The binder covers a surface of mixed character on a phage tail assembly protein from Coprobacillaceae: helices bearing nonpolar and charged side chains, bordered by loops with exposed backbone. It is an 85-residue minibinder, and it meets this surface mainly through its first and fourth helices. Every structure and every verdict on binding here comes from computation, not experiment.

Target sequence: MVEKAKRKPFIIWKIGEEEYKLKLTTGEISRLEQMYGGSLINLLNTETGMTPLCTMLDITHGGLQKFNSNIDRSDVNDMFDRYIDEGGSQTEFLSDVLIPLFQVSGFFSGALETKMEKEMAEAKKNL

Starting binder sequence: MRKIKRLFRELKRLFASLSGSNEDIAEYANKRLDKLESGGEVTKEDALKVVNEIAKYSSKDIPNPDVILVLTYAKVRVNLFFEKQ

Backbone model:
């Protein structure tokens, strides 16, 4: 029996000098799954490795609600425009914000999180 | 010029994070990635094709969220690598 790694309580989406805490609560996951008619994790599963922007921002809006209930869905469009203006990209957003949002929200098993941390540390060693 | 060897190391380590009933997927991924790396010059299309072959291999059974997230992250890593060339 290995001890489970403790999950971070949220992730940060940084837009210029602003920082926004993100975590999907069970209630937001349920609402989003009702809206899409299926398991939320399947929305990431595409042949190109890119999820449609509208889908990414729907999920991000859900992730903002726990800490920023005053941010509506259309505000997220403006926030993303600023993120791009500050040098972000859709691919970087998926990698740096959306996938980590799934991780902090309990979509990964604790065993995966522990082993992934070890394997990614090994991947960073010099070639 | 990005070092393609770093991409392959990252991808293999990402799949190596799968455990338990998913270890056969990690073994399959390692073999497919090694074959692709040994075959010479690698395009973005080649890398995505291999990850999608791994995805098809993994979907023969009940869907697994851990596998889906690892596959998604693998494709994103491929996309990022070739965007930064």
């Amino acid at each position: 029996m290995v001890e489970k790694a403790k999950r971070k309580p949220f992730i940060i989406w940084k837009i210029g000098e602003e920082e926004y805490k993100l975590k999907l609560t069970t209630g937001e996951i349920s609402r989003l799954e009702q809206m899409y008619g299926g398991s939320l994790i399947n929305l990431l599963n595409t042949e190109t490795g890119m999820t449609p922007l509208c889908t990414m921002l729907d999920i991000t809006h859900g992730g903002l609600q726990k800490f920023n209930s005053n941010i509506d869905r259309s505000d997220v469009n403006d926030m993303f425009d600023r993120y791009i203006d500050e040098g972000g990209s859709q691919t970087e957003f998926l990698s740096d914000v959306l996938i980590p949002l799934f991780q902090v929200s309990g979509f990964f098993s604790g065993a995966l999180e522990t082993k992934m941390e070890k394997e990614m540390a090994e991947a960073k060693k010099n070639l | 010029m990005r070092k393609i060897k770093r991409l392959f190391r990252e991808l293999k380590r990402l799949f190596a994070s799968l455990s338990g009933s998913n270890e056969d997927i990690a073994e399959y991924a390692n073999k497919r990635l090694d074959k692709l790396e040994s075959g010479g010059e690698v395009t973005k299309e080649d890398a995505l094709k291999v990850v999608n072959e791994i995805a098809k291999y993994s979907s023969k059974d009940i869907p697994n969220p851990d596998v889906i997230l690892v596959l998604t992250y693998a494709k994103v890593r491929v996309n990022l690598f070739f965007e930064k060339q």

Each mutant carries one mutation in the binder and is compared with the running best, which begins as the starting design.

Q: Binder Leu71, on helix 4, makes no steady contact with the target. What does Leu71Lys do?

A: It is predicted to stabilize the complex. The lysine hydrogen-bonds to target Asn45, and binder Ile68 now touches that residue too. A long side chain with a polar tip probably reaches a partner that leucine cannot use. This mutant becomes the running best.

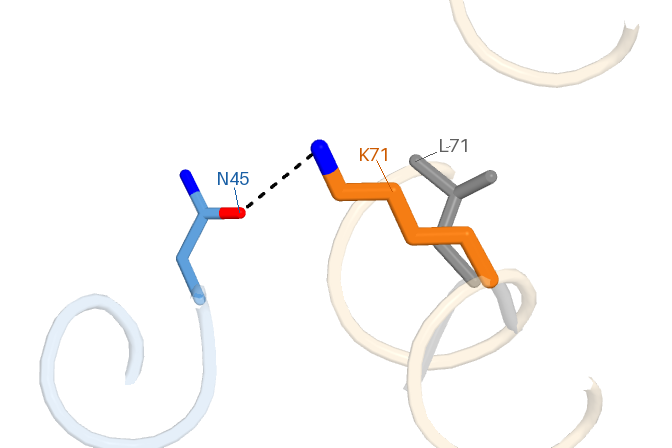
Leu71Lys beside target Asn45, with the old side chain in gray, the new one in orange and target residues in blue. Throughout, dashed lines are the polar contacts of just the one model drawn; some don't hold up in repeat predictions, and the text doesn't count them.

Q: Binder Lys75, on helix 4, hydrogen-bonds to the backbone of target Thr46 and lies against Thr48 and Gly49. How does Lys75Val fare?

A: Predicted affinity is much lower. Valine keeps only the Gly49 contact, and the binder shifts on the target. The lysine's slender reach and amino tip seem to anchor this loop.

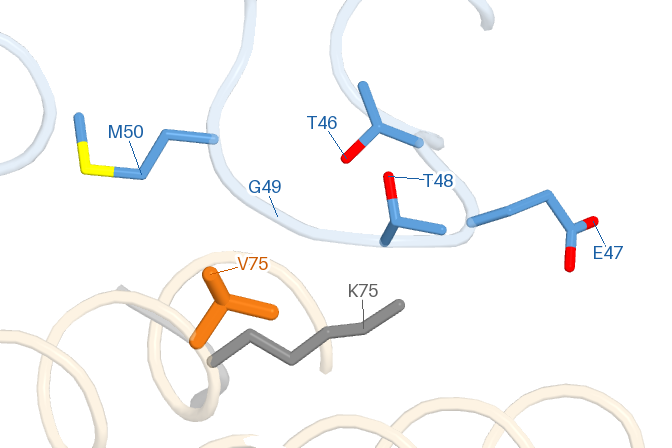
Lys75Val with the target loop from Thr46 to Met50.

Q: Further along helix 4, Leu80 rests on target Thr91 and Glu92. What follows from Leu80Ala?

A: The mutation is predicted to destabilize the complex greatly. Alanine only grazes Thr91, so a methyl group is probably too small to supply leucine's nonpolar packing.

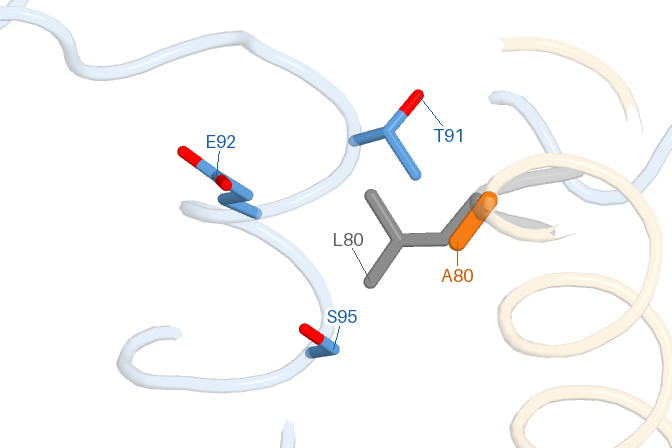
Leu80Ala near target Thr91, Glu92 and Ser95.

Q: Arg77, on binder helix 4, hydrogen-bonds to target Ser95 and to the backbone of Ala123, which it also lies against. What about Arg77Tyr?

A: Predicted affinity is lower. The ring settles against target Met120, Ala123 and Leu127, but the arginine's hydrogen bonds are gone, as are those from binder Asp66 to target Ser109. The added packing apparently does not make up the loss.

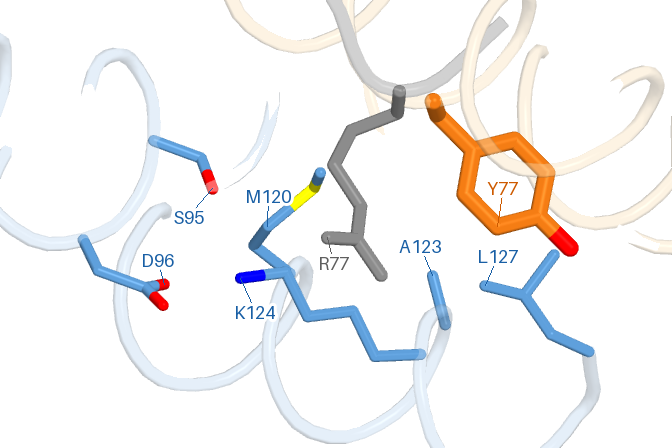
Arg77Tyr among target Ser95, Met120, Ala123 and Leu127.

Q: Ile68, early in binder helix 4, sits against target Ile41 and Asn45. What happens with Ile68Phe?

A: It is predicted to destabilize the complex severely. Phenylalanine leaves Ile41 and only brushes target Asn42 and Asn45. Both side chains are hydrophobic, so shape is the likely problem: a flat ring does not fit where the compact, branched isoleucine does.

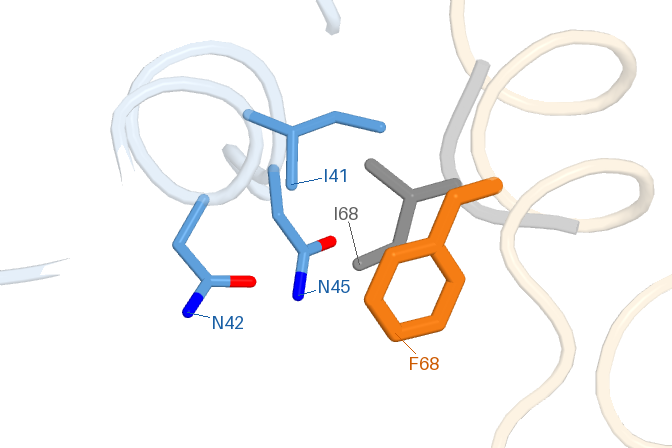
Ile68Phe beside target Ile41, Asn42 and Asn45.

Q: On binder helix 1, Arg13 lies along target Glu119 and forms a salt bridge with it. How does Arg13Trp compare?

A: Its predicted affinity is far lower. Tryptophan touches target Glu119 and Met120 and hydrogen-bonds to the Glu119 backbone, but it cannot pair with the negative charge. Binder Leu14 also loses target Met116 and Glu119, so the ring may disturb its neighbor as well.

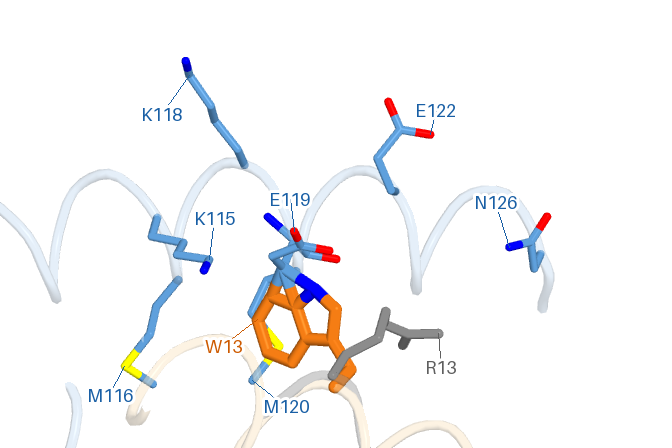
Arg13Trp with target Met116, Glu119, Met120 and Glu122.

Q: Back at binder Arg77, which links target Ser95 to the Ala123 backbone, what does Arg77Lys do?

A: Although the charge is kept, this is predicted to destabilize the complex greatly. Lysine makes only faint contact with target Met120 and none of the old hydrogen bonds. Arginine's broad guanidinium group can donate in several directions, which probably matters more here than charge alone.

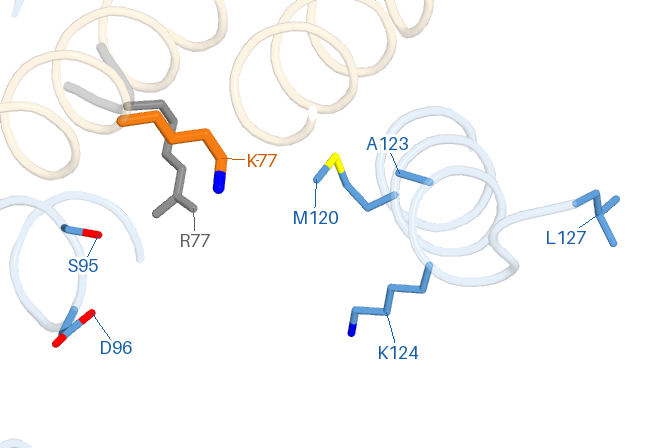
Arg77Lys among target Ser95, Met120, Ala123 and Leu127.

Q: Pro65, near the start of binder helix 4, just grazes target Ile41. What comes of Pro65Asn?

A: Predicted affinity is higher. Asparagine itself only brushes target Ile41 and Phe107, while binder Val70 gains contact with target Met116 and binder Glu83 with target Thr91. Its own contacts do not explain the gain; removing the rigid proline may let the helix settle. The mutant, carrying Leu71Lys as well, becomes the running best.

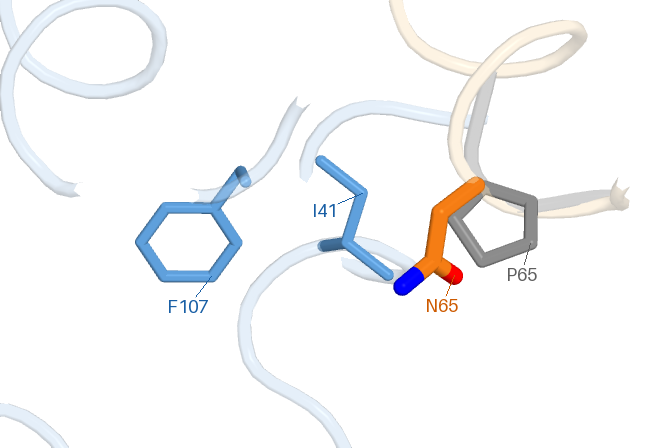
Pro65Asn next to target Ile41 and Phe107.

Q: Leu69, on binder helix 4, nestles among target Ile41, Phe102, Phe107 and Phe108. What is the result of Leu69Tyr?

A: A large drop in predicted affinity. Tyrosine keeps Phe108 but otherwise lies against target Ile99, Gln103, Leu112, Met116 and Met120, hydrogen-bonding to Gln103. Binder Arg77 also loses its bond to target Ser95. The larger, polar-tipped ring seems unable to sit in leucine's hydrophobic pocket, and contacts made elsewhere do not compensate.

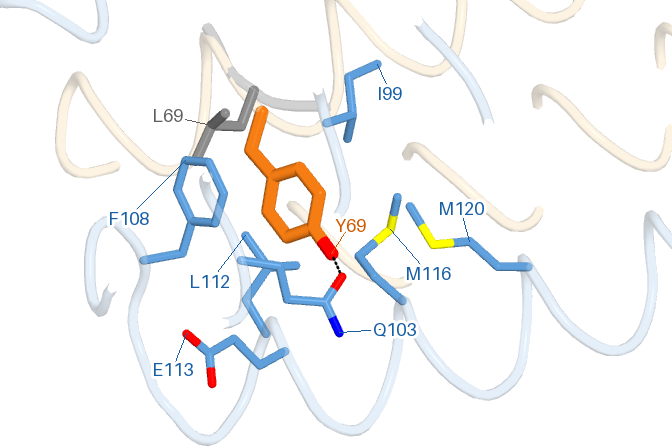
Leu69Tyr with target Ile99, Gln103, Phe108, Leu112, Met116 and Met120.

Q: Thr72, in the middle of binder helix 4, touches target Leu44 and hydrogen-bonds to its backbone. How does Thr72Lys turn out?

A: It is predicted to destabilize the complex severely. The model cannot place this mutant reliably, so its contacts are unknown. A long, charged side chain plausibly has no room where a small hydroxyl-bearing one sits close to the target backbone.

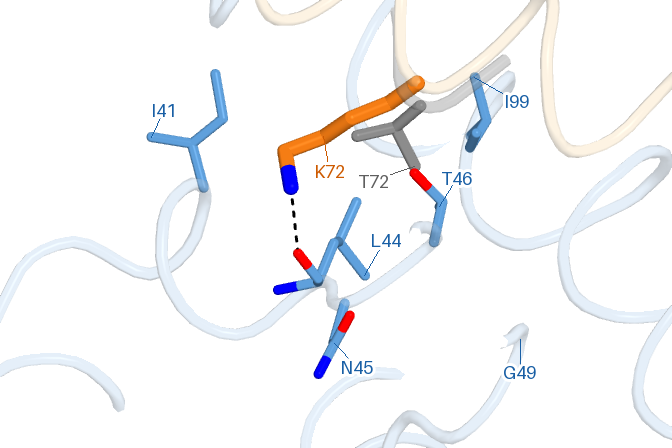
Thr72Lys near target Ile41, Leu44, Asn45 and Ile99.

Q: In the running best, binder Leu80 contacts target Thr91, Glu92 and Leu127. What does Leu80Glu bring?

A: Predicted affinity is much lower. Glutamate keeps Thr91 and hydrogen-bonds to target Ser95, while binder Arg77 loses its bonds to Ser95 and the Ala123 backbone. As with alanine, leucine's nonpolar bulk is missing, and the carboxylate may also compete with the arginine.

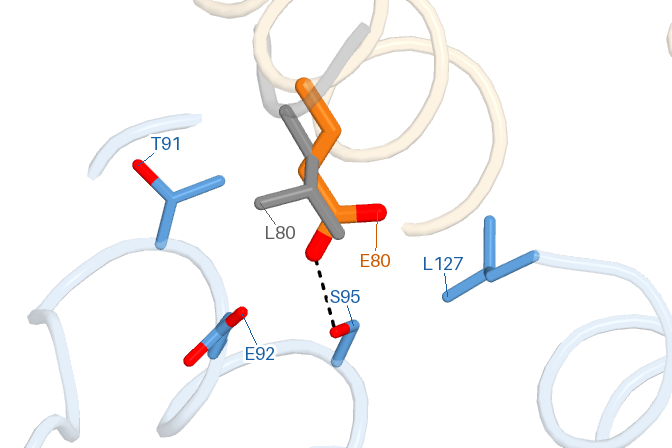
Leu80Glu with target Thr91, Glu92, Ser95 and Leu127.

Q: Arg6, on binder helix 1, makes glancing contact with target Asn126. What about Arg6Leu?

A: Predicted affinity is essentially unchanged. Leucine finds no lasting partner on the target, which suggests that the arginine contributes little at this edge. The mutation is not kept.

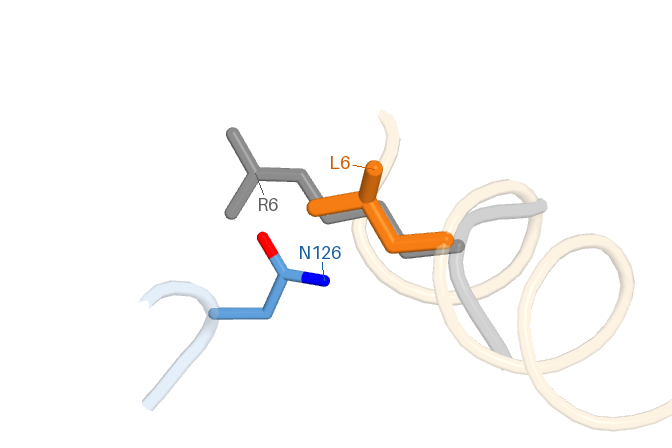
Arg6Leu near target Asn126.

Q: Asn64, at the start of binder helix 4, lightly touches target Asn42. How does Asn64Tyr do?

A: It is predicted to leave the complex about as stable as before. Tyrosine lies against target Ile41 and Asn42 and hydrogen-bonds to Asn42, so the contacts alone do not account for the outcome. Bonds at an exposed rim may merely replace bonds to water. The running best stays as it is.

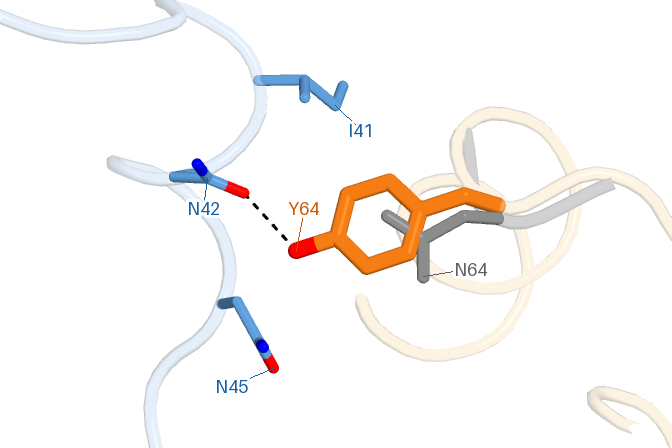
Asn64Tyr beside target Ile41, Asn42 and Asn45.

Q: Return to binder Arg6 and its faint contact with target Asn126. What does Arg6Lys do?

A: Predicted affinity stays about level, and the mutation is not carried forward. Lysine, like leucine, makes no steady contact, so neither charge nor shape seems to count for much here.

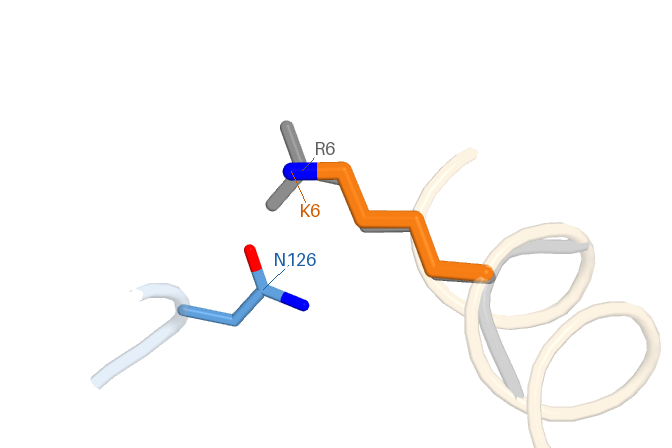
Arg6Lys near target Asn126.

Q: Binder Lys75 now hydrogen-bonds to the backbone of target Thr46 and Glu47 and lies along Glu47, Thr48 and Gly49. What follows from Lys75Arg?

A: The mutation is predicted to destabilize the complex. Arginine only skims the loop, and binder Asn79 loses target Thr48 and Met50, although binder Lys71 gains a salt bridge to target Glu47. Taken with the valine result, this suggests that the loop suits lysine's particular length and compact tip.

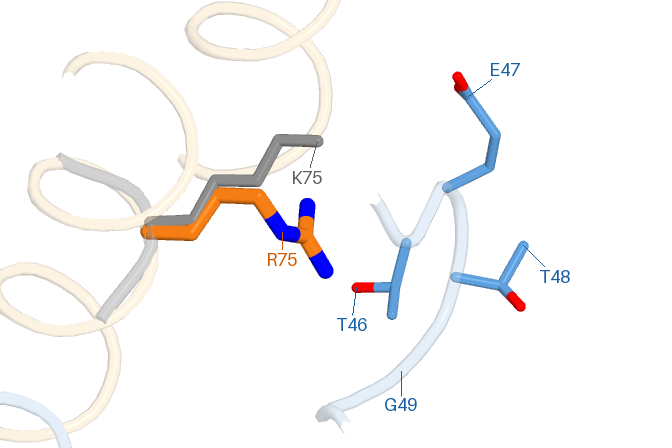
Lys75Arg with target Thr46, Glu47, Thr48 and Gly49.

Q: Asp66, on binder helix 4, hydrogen-bonds to both the side chain and backbone of target Ser109 and touches Leu112. What happens with Asp66Asn?

A: Predicted affinity is far lower. Asparagine keeps Leu112 but loses the bonds to Ser109. The shapes are nearly identical, so the likely cause is chemical: a charged carboxylate accepts hydrogen bonds at both oxygens, whereas the amide replaces one with a donor.

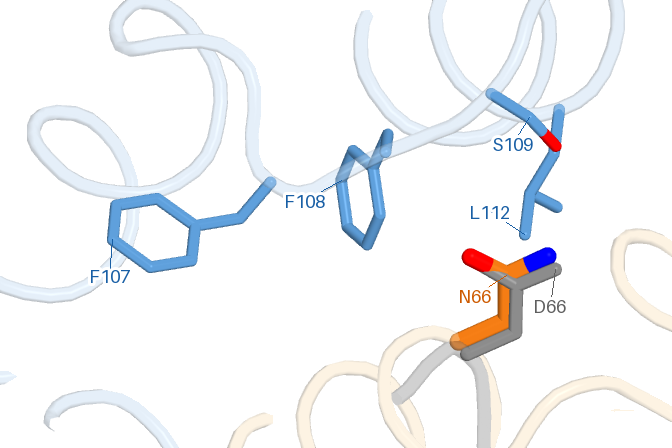
Asp66Asn with target Phe107, Phe108, Ser109 and Leu112.

Q: Asn79, on binder helix 4, hydrogen-bonds to the backbone of target Thr48 and rests on Met50. How does Asn79Glu compare?

A: It is predicted to destabilize the complex. Glutamate gives up the loop and just brushes target Thr91, and binder Lys75 loses part of its own hold on that loop. Glutamate is longer and cannot donate a hydrogen bond, which probably explains why it cannot stand in for the amide.

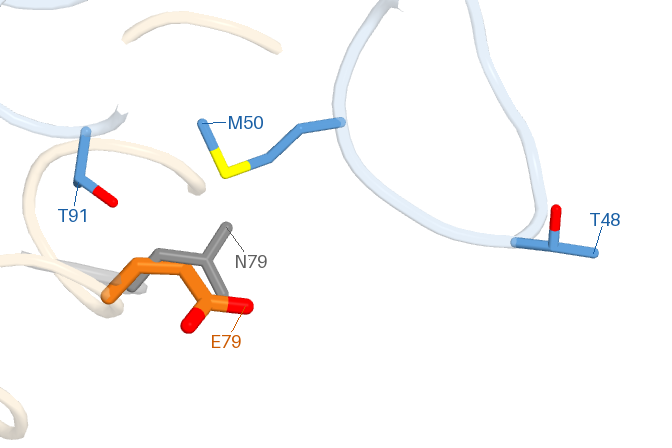
Asn79Glu near target Thr48, Met50 and Thr91.

Q: Tyr73, on binder helix 4, spreads across target Ser95, Ile99, Met116 and Met120. What does Tyr73Ser do?

A: Predicted affinity falls steeply. Serine only grazes Ile99, and on helix 1, binder Arg13 loses its salt bridge and Leu14 its contacts with target Met116 and Glu119. The ring probably fills the space between the target helices and supports the neighboring contacts, which a hydroxyl alone cannot do.

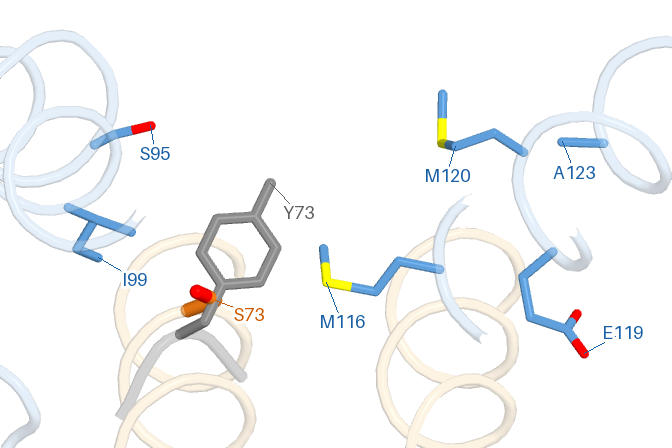
Tyr73Ser among target Ser95, Ile99, Met116 and Met120.

Q: Binder Arg77 still bonds to target Ser95 and the Ala123 backbone. What is the effect of Arg77Asn?

A: It is predicted to destabilize the complex greatly. Asparagine makes only faint contact with target Met120, Ala123 and Leu127, and seems too short to bridge the arginine's partners. No replacement tried here keeps that bridge; tyrosine perhaps suffers least because it offers packing instead.

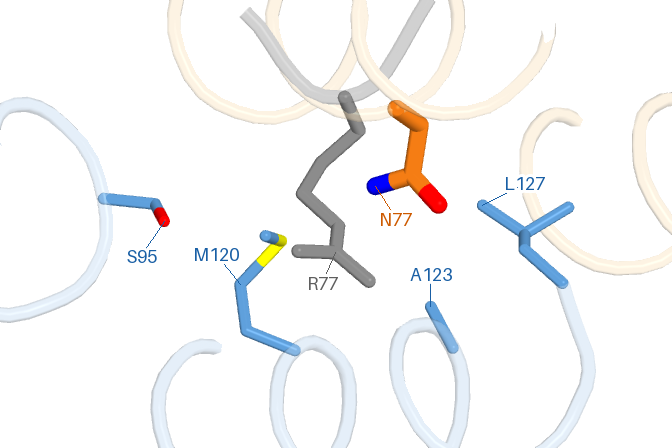
Arg77Asn with target Ser95, Met120, Ala123 and Leu127.

The best design overall carries Leu71Lys and Pro65Asn. Its predicted affinity is much higher than that of the starting design, and its interface is modelled with confidence.

Final binder sequence: MRKIKRLFRELKRLFASLSGSNEDIAEYANKRLDKLESGGEVTKEDALKVVNEIAKYSSKDIPNNDVILVKTYAKVRVNLFFEKQ

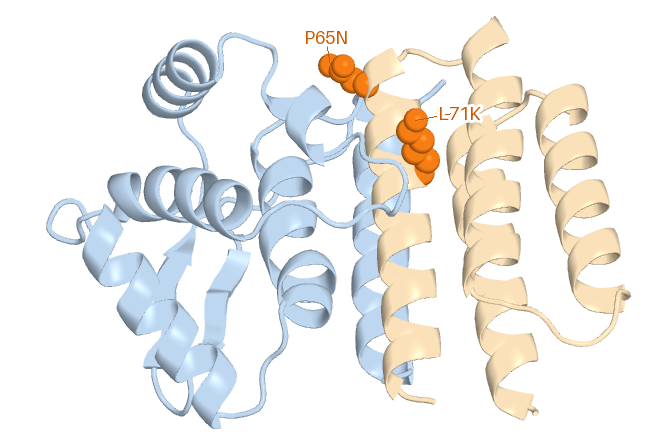
The final complex, with the target in pale blue, the binder in pale orange and the side chains that differ from the start as orange spheres.

What, then, does this target want? The predictions favor a closely fitted, largely nonpolar core on binder helix 4: Ile68 against target Ile41, Leu69 in the phenylalanine-rich pocket, Tyr73 across target Ile99, Met116 and Met120, and Leu80 over target Thr91 and Glu92. Binder Val76 and, on helix 1, Leu14 add nonpolar contacts, though neither is tested by mutation.

Around that core, they favor polar side chains of exact reach. Binder Asp66 offers a carboxylate to target Ser109, Thr72 a small hydroxyl to the Leu44 backbone, and Lys71 an amino group to Asn45. Binder Lys75 and Asn79 hold the target loop's backbone from Thr46 to Thr48, Arg77 bridges target Ser95 and Ala123, and Arg13 pairs with target Glu119. Asparagine is preferred to proline at binder position 65, while positions 6 and 64 tolerate the changes tried.

The predictions argue against aromatic rings at binder positions 13, 68 and 69, small residues at 73 and 80, and lysine at 72 or glutamate at 79 and 80. They also warn against trusting look-alike swaps at 66, 75 and 77, where keeping the shape or the charge is not enough to keep the hydrogen bonds.